# Fitting a helical minibinder to a phosphatase surface

The chemical problem at this site was to cover exposed tyrosine rings while accommodating the charged and hydrogen-bonding groups around them. The target was a phosphotyrosine protein phosphatase I domain-containing protein from Agaricomycotina, and the binder had 84 residues. All structures were computed, as was every judgment of whether a mutation strengthened, weakened or preserved binding.

Target sequence: MASTSDAPQLKVLIVCLGNICRSPMGEAVLQDIAKKRGLDIVVDSCGTAGYHVGDEPDERTIAVCQKHGVPISSHARKVAKSDFTQFTHILASDENNFKNLISIKPENATAEVRLWGSYLDGKSIPDPYYGRTNAFENVFQQCVRLSNAFLDDVTAKANL

Starting binder: QMTLEEIIEEFKEDLKVFIQRMKDTLKRKIKKAEKNGTELSPEEIEKLLKKFVKDFLHPLFKFLNNLSNLASHDFEEIFESLFQ

Here is the predicted structure of the unmutated complex.
């Protein structure tokens, strides 16, 4: 199905702490699912902290995306105030990320800022960085569920 | 919401994992160099140190972010300003 040119394009920003584990994975998964649905959306990711700026995703993030045939390519960046007017949706990976985003949100923000889990079950995505075996696979599967929940919500609203 | 004690305990556990990973990485790199009859180059050493610093900063910023939830101040922002 071709998307209509009349609907405003979805521009979605996925946010975590360092932008090397959860948010690059979420970016890759959401973009892949949207593409498979035939949806023309822009997806990006960033971090609330800057200590990984310029880095590629964590090798474990890359590995799990490759395992599932999901393309991933990004370089870490820190959230900027301009993101709040350039994106339609800013999706926090966890409650800390959400609180950080709200604390810096400018008065002229137009983006809808939400916990990503608020589209499904209200749960945060756990930080897998020092997690146990299969932590990255668990986050991948959660990103799939969250991506589907988000896309279901926004496409239903567009069809009203 | 995490208590202060839970926040401190999580940070301590993350540091234990960091130290173990650093040790394992060093042992692996040194053993590989010995097997090849070589030494770690200055470039390889710099890369390892940069990685270890970043690996340490991850639990530190997570700790500071959790503390921000308990207090009115943004500890992450305060910490970062110290290095400008």
């Amino acid at each position: 199905m071709a998307s209509t040119s009349d609907a405003p394009q979805l521009k979605v920003l996925i946010v975590c702490l360092g932008n090397i584990c959860r948010s690059p994975m979420g970016e890759a998964v959401l973009q892949d699912i949207a593409k498979k649905r035939g949806l023309d959306i822009v997806v990006d990711s960033c971090g609330t902290a800057g200590y990984h700026v310029g880095d590629e995703p964590d090798e474990r993030t890359i590995a799990v995306c490759q395992k599932h045939g999901v393309p991933i390519s990004s370089h870490a960046r820190k959230v900027a105030k301009s993101d709040f007017t350039q994106f339609t949706h800013i999706l926090a990976s966890d409650e800390n990320n959400f609180k950080n985003l709200i604390s810096i949100k400018p008065e002229n923000a137009t983006a809808e800022v939400r916990l990503w889990g608020s589209y499904l079950d209200g749960k945060s995505i756990p930080d897998p960085y020092y997690g146990r075996t299969n932590a990255f696979e668990n986050v991948f599967q959660q990103c799939v569920r969250l991506s589907n929940a988000f896309l279901d919500d926004v496409t239903a609203k567009a069809n009203l | 919401q995490m208590t202060l004690e839970e926040i401190i305990e999580e940070f301590k556990e993350d540091l234990k994992v960091f130290i173990q990973r650093m040790k394992d990485t060093l042992k692996r790199k040194i053993k590989k160099a010995e097997k090849n009859g070589t030494e770690l180059s200055p470039e390889e050493i710099e890369k390892l140190l940069k990685k270890f610093v970043k690996d340490f900063l991850h639990p530190l910023f997570k700790f500071l972010n959790n503390l921000s939830n308990l207090a009115s101040h943004d500890f992450e922002e305060i910490f970062e300003s110290l290095f400008q």

Every mutation was made in the binder. Each step began from the best design so far, called the reference, and was compared with it.

## The faces of target Tyr130 and Tyr51

Step 1 changed valine 17 to tryptophan, phenylalanine 56 to isoleucine and asparagine 69 to glutamine. Val17 had rested against target Tyr130, which Phe56 only grazed, while Asn69 hydrogen-bonded to target Asn96 and touched target Lys99. With these mutations, the complex was predicted to be less stable. No reliable pose emerged, so contacts could not explain the loss.

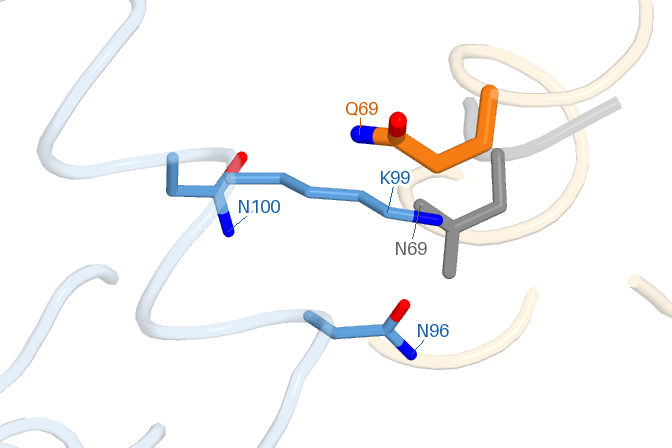
Asparagine 69 to glutamine beside target Asn96, Lys99 and Asn100, with the old side chain gray, the new one orange and target residues blue. Each close-up shows one of several predicted models, with close polar atoms joined by dashes; a bond that most other predictions lack is treated as absent in the text.

Step 2 changed proline 59 to lysine, phenylalanine 61 to histidine and lysine 62 to arginine. Pro59 had contacted target Tyr130, Phe61 lay against target Ala49 and Tyr51, and Lys62 brushed target Leu17 and Asp127. The modelled interface became much weaker. The pose was again uncertain, though polar replacements at nonpolar contacts may have been costly.

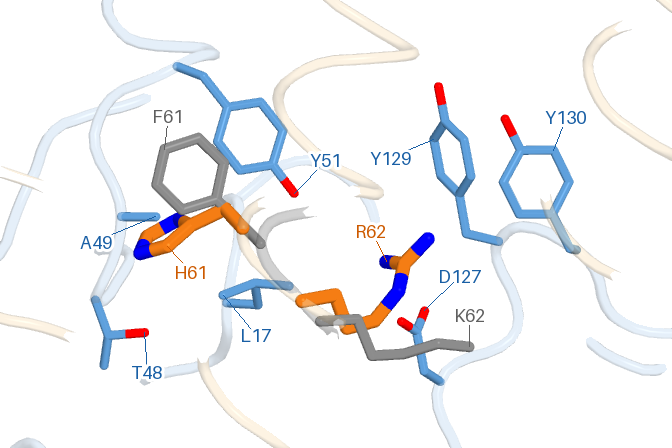
Phenylalanine 61 to histidine and lysine 62 to arginine, overlaid on the earlier pose near target Leu17, Ala49, Tyr51 and Asp127.

Step 3 changed valine 17 to isoleucine, aspartate 55 to serine and phenylalanine 61 to tyrosine. Val17 and Phe61 had the contacts already described, and binder Asp55 hydrogen-bonded to target Tyr129 and, through backbone, to Tyr130. Together the mutations were predicted to help binding, and this design became the reference. Ile17 and Ser55 kept their predecessors' contacts, and Tyr61 additionally reached target Leu17, although binder His58 stopped packing against target Tyr51. Fuller nonpolar coverage may have helped, but no mutation could be credited alone.

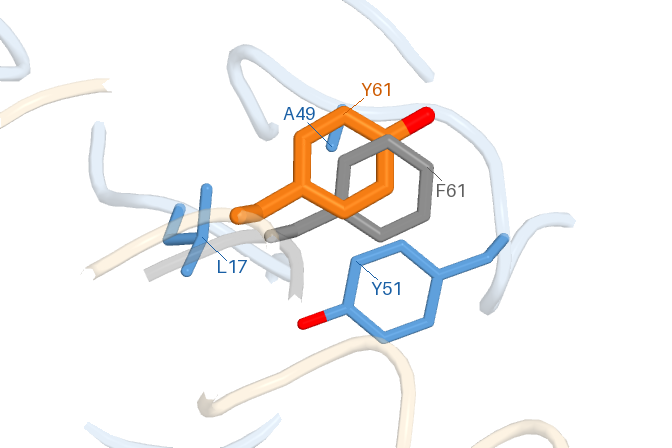
Phenylalanine 61 to tyrosine beside target Leu17, Ala49 and Tyr51.

Step 4 changed only proline 59, which lay against target Tyr130, to alanine. The variant was predicted to be a far better binder and became the reference. Ala59 kept the contact. Binder Ser55 gained packing against target Tyr129 and a side-chain hydrogen bond to Tyr130, and binder His58 regained target Tyr51. Proline cannot donate a helical backbone hydrogen bond, so alanine probably let the second helix settle while keeping this position small.

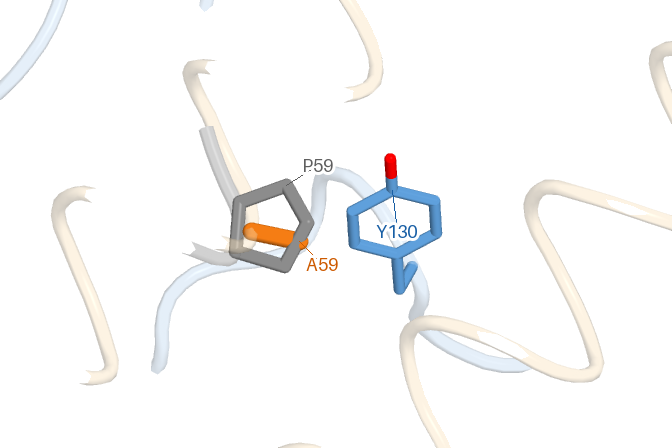
Proline 59 to alanine beside target Tyr130.

## The rim near target His52 and Asp127

Step 5 changed lysine 54 to tyrosine, phenylalanine 56 to glycine and leucine 57 to arginine. Lys54 had touched target His52 and formed a salt bridge with target Asp55, Phe56 skimmed target Tyr130, and Leu57 covered target Tyr51. The prediction classed the mutant as strongly affinity-reducing, and it was dropped. Tyr54 hydrogen-bonded to both former partners and Arg57 to the backbone of target Tyr51. However, the salt bridge vanished, as did the side-chain hydrogen bonds of binder Ser55. Glycine may also have loosened the helix.

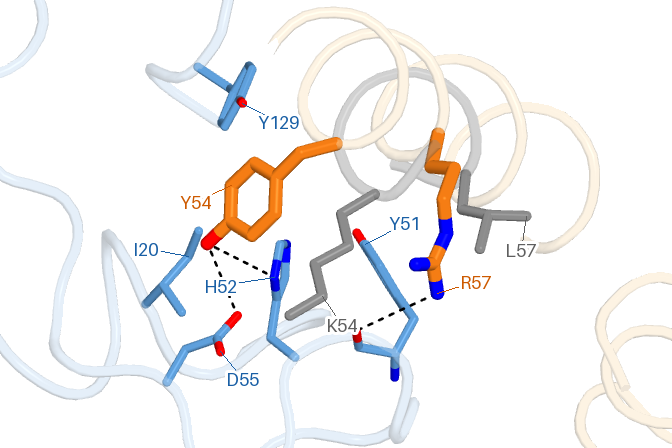
Lysine 54 to tyrosine and leucine 57 to arginine near target Tyr51, His52 and Asp55.

Step 6 changed lysine 62, in marginal contact with target Leu17, Asn96 and Asp127, to isoleucine. Predicted binding was essentially preserved, and the reference stayed. Ile62 also made only glancing contacts, suggesting that this position contributed little.

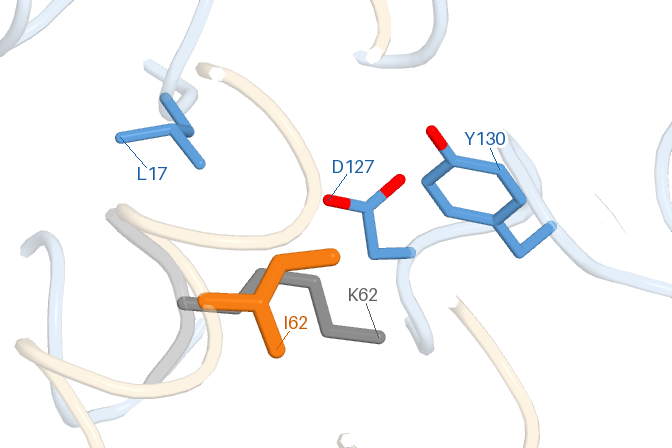
Lysine 62 to isoleucine near target Leu17, Asp127 and Tyr130.

## The polar borders at target Arg60 and Asn100

Step 7 changed arginine 21 to glutamine, leucine 57 to methionine and glutamate 80 to arginine. Arg21 had leaned on target Tyr130 and hydrogen-bonded to the Tyr129 backbone, despite the like charge of target Arg60 nearby. Leu57 covered target Tyr51, and Glu80 grazed target Lys78. The resulting complex was computed to be less stable and was set aside. Met57 kept its contact, but Gln21 scarcely reached the target and Arg80 made no lasting contact. Arg21's interactions may have been worth more than the repulsion cost.

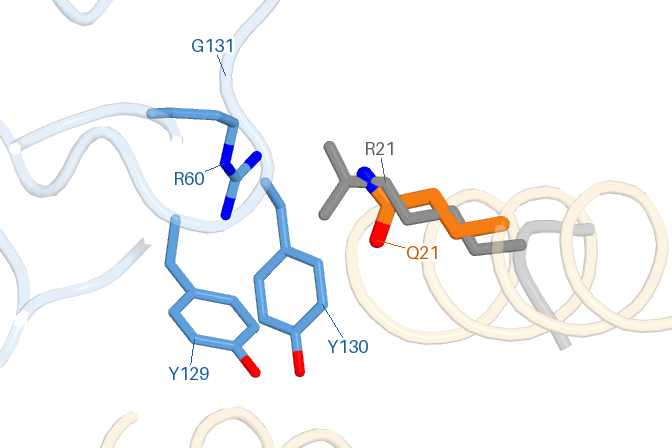
Arginine 21 to glutamine near target Arg60, Tyr129 and Tyr130.

Step 8 changed aspartate 14 to asparagine and asparagine 65 to aspartate. Asp14 had touched target Tyr130, while Asn65 contacted target Asn96 and hydrogen-bonded to target Asn100. The modelled interface became neither clearly stronger nor weaker, so neither mutation was kept. Both similarly shaped replacements retained these contacts, and a new salt bridge from binder Lys62 to target Asp127 brought no evident net gain.

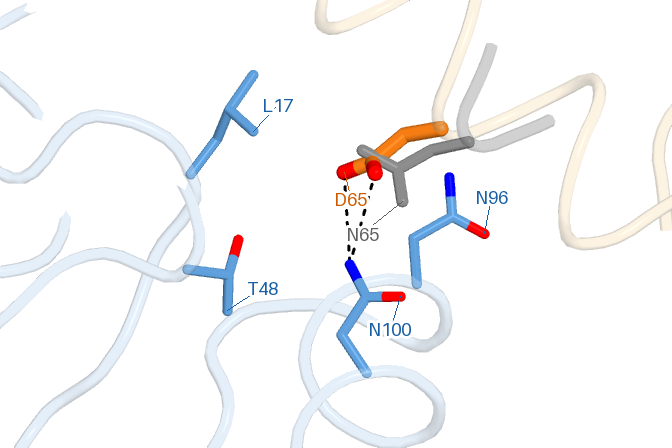
Asparagine 65 to aspartate beside target Asn96 and Asn100.

Step 9 changed isoleucine 17 to glycine and glutamate 76 to glutamine. Ile17 had pressed against target Tyr130, whereas Glu76 only skirted target Asn100. The pair was predicted to hinder binding severely and was discarded. Gln76 made no stable contact, Gly17 hardly met target Tyr130, and binder Arg21 lost its packing against that ring. Uncovering the tyrosine with a helix-weakening glycine was the likelier cause.

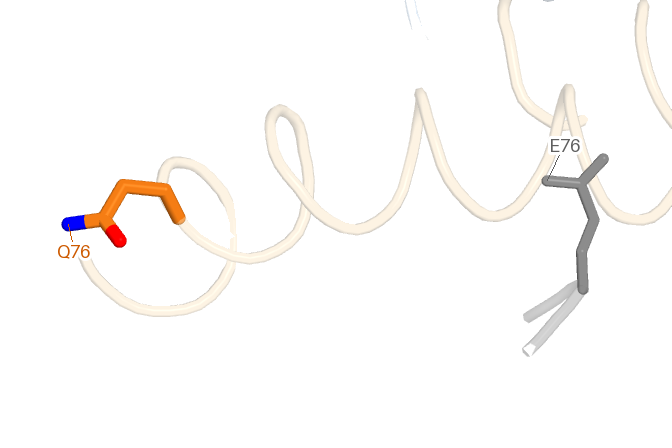
Glutamate 76 to glutamine, with the old binder overlaid on the new pose and no target residue near enough to draw.

Step 10 changed arginine 21 to alanine, leucine 57 to tyrosine and glutamate 76 to histidine. The old residues had engaged target Tyr129 and Tyr130, covered target Tyr51 and brushed target Asn100, respectively. The variant was predicted to bind worse than the reference, which stayed. Tyr57 still covered target Tyr51, and His76 settled against target Thr48 and Asn100. However, Ala21 lost contact with the target, and binder Phe18 stopped packing against Tyr130. As in step 7, losing Arg21 was a plausible cause.

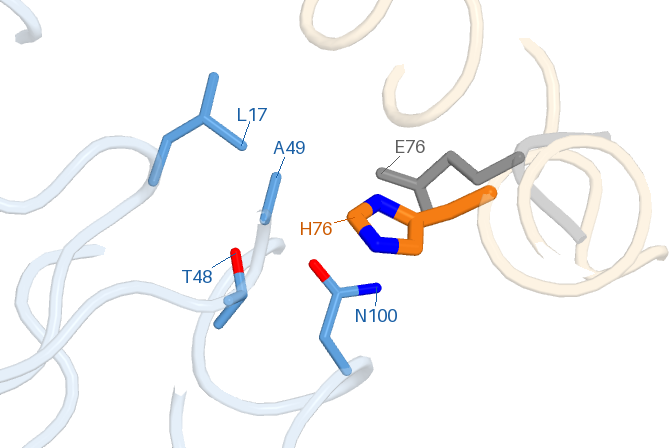
Glutamate 76 to histidine near target Thr48 and Asn100.

Step 11 changed lysine 16 to arginine and asparagine 65 to aspartate. Lys16 had no persistent target contact, and Asn65 met target Asn96 and Asn100. The prediction classed this mutant as affinity-enhancing, and it became the reference. Arg16 stayed clear of the target, Asp65 kept the old contacts, and binder Ser55 lost its side-chain hydrogen bond to target Tyr130. The contacts did not explain the gain, and Asp65 had brought none when paired differently in step 8.

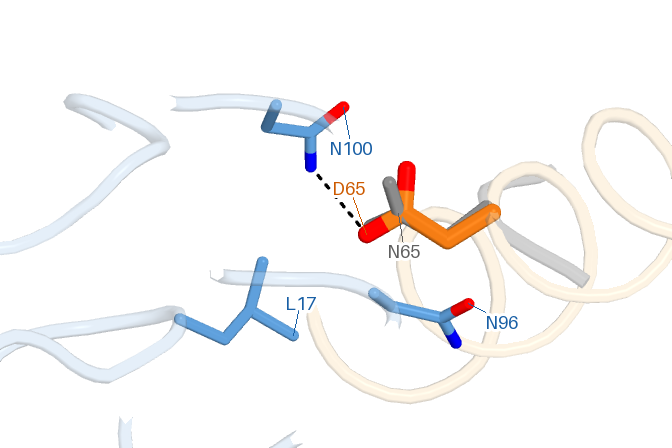
Asparagine 65 to aspartate near target Leu17, Asn96 and Asn100.

## Around target Leu17 and the tyrosines

Step 12 changed aspartate 14 to asparagine and lysine 62 to isoleucine. Asp14 had contacted target Tyr130, and Lys62 grazed target Leu17 and Asp127. Computed binding was about the same, and the reference stayed. Asn14 kept its contact and Ile62 remained peripheral, suggesting that neither charge was essential.

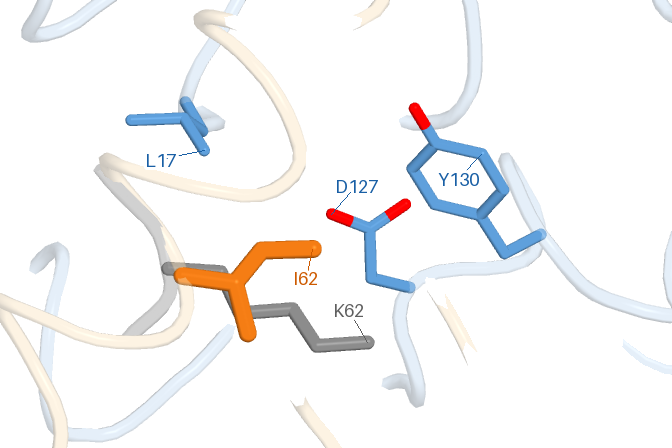
Lysine 62 to isoleucine, made alongside Asn14, near target Leu17, Asp127 and Tyr130.

Step 13 changed threonine 38 to arginine, glutamate 46 to alanine and lysine 62 to isoleucine. Of the old residues, only Lys62 had reached the target, lightly, at Leu17 and Asp127. The complex was expected to be much less stable and was rejected. No dependable pose was found. Because Ile62 had been tolerated before, suspicion fell on the other mutations, perhaps acting through the binder's fold.

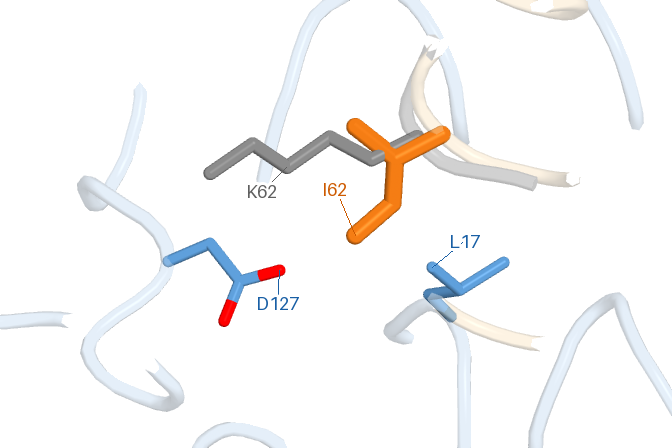
Lysine 62 to isoleucine, overlaid on the earlier pose near target Leu17 and Asp127.

Step 14 changed glutamate 13 to lysine, isoleucine 17 to methionine and leucine 57 to methionine. Glu13 had no regular target partner, while Ile17 and Leu57 lay against target Tyr130 and Tyr51, respectively. The predicted interface became weaker, and the mutations were dropped. Both methionines kept those contacts and Lys13 made none, leaving the loss unexplained, although flexible methionines may have cost more to hold in place.

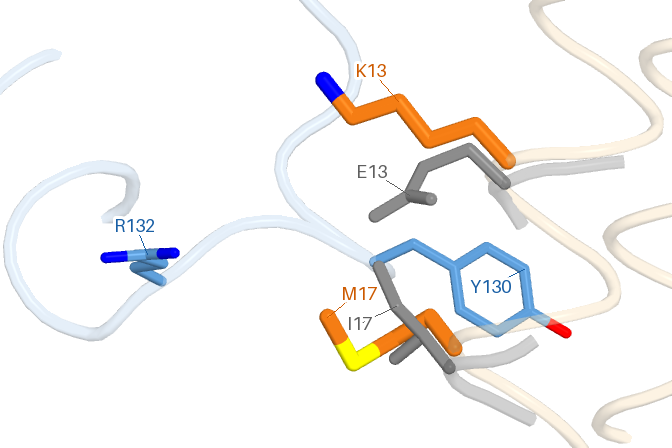
Isoleucine 17 to methionine and glutamate 13 to lysine near target Tyr130 and Arg132.

Step 15 changed tyrosine 61, which spanned target Leu17, Ala49 and Tyr51, to lysine. This mutation was predicted to hinder binding greatly and was not kept. Lys61 still reached target Leu17 and Ala49 but lost Tyr51, and binder Phe18 lost its packing against target Tyr130. A thin, charged chain probably could not replace a broad ring on this largely nonpolar patch.

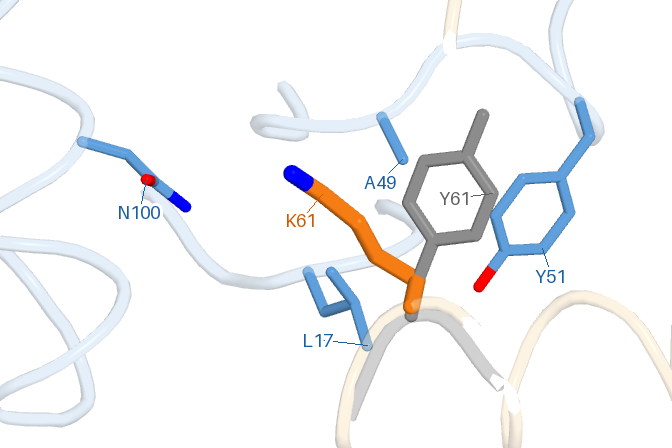
Tyrosine 61 to lysine beside target Leu17, Ala49 and Tyr51.

## What the target asked of a binder

The best design came from step 11 and carried Arg16, Ile17, Ser55, Ala59, Tyr61 and Asp65. It was predicted to bind far better than the starting binder, with a confidently modelled interface.

Final binder: QMTLEEIIEEFKEDLRIFIQRMKDTLKRKIKKAEKNGTELSPEEIEKLLKKFVKSFLHALYKFLDNLSNLASHDFEEIFESLFQ

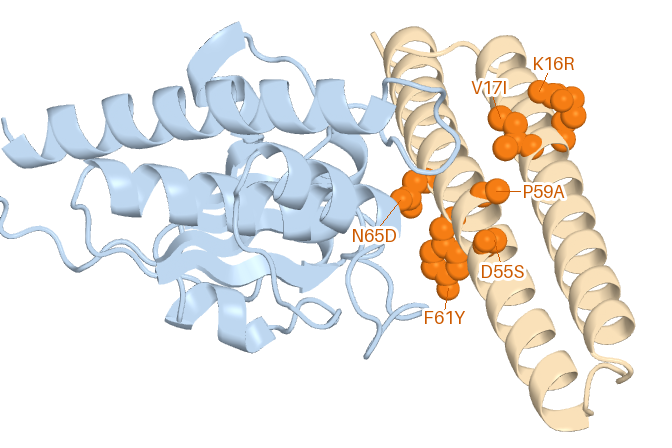
The final complex, with the target pale blue, the binder pale orange and side chains that differ from the start as orange spheres.

The predictions favored enclosing target Tyr130 with a branched nonpolar residue at binder position 17, the ring of Phe18, the long side chain of Arg21 and a small, helix-friendly alanine at 59. Across target Leu17, Ala49 and Tyr51, they favored a large aromatic residue at binder position 61, with Leu57 alongside. Binder His58 linked these patches and hydrogen-bonded to target Tyr51 and Asp127, although it was never varied.

Around them, the favored design placed Lys54 against target Asp55, Ser55 against target Tyr129, and Asp65 and Asn66 against the target's asparagines. Binder positions 14 and 62 tolerated the replacements Asn and Ile.

The clearest things to avoid, according to the predictions, were proline at 59 and lysine at 61. Helical glycines, loss of Arg21 and replacements of Leu57 also accompanied weaker predicted binding, but always together with other mutations.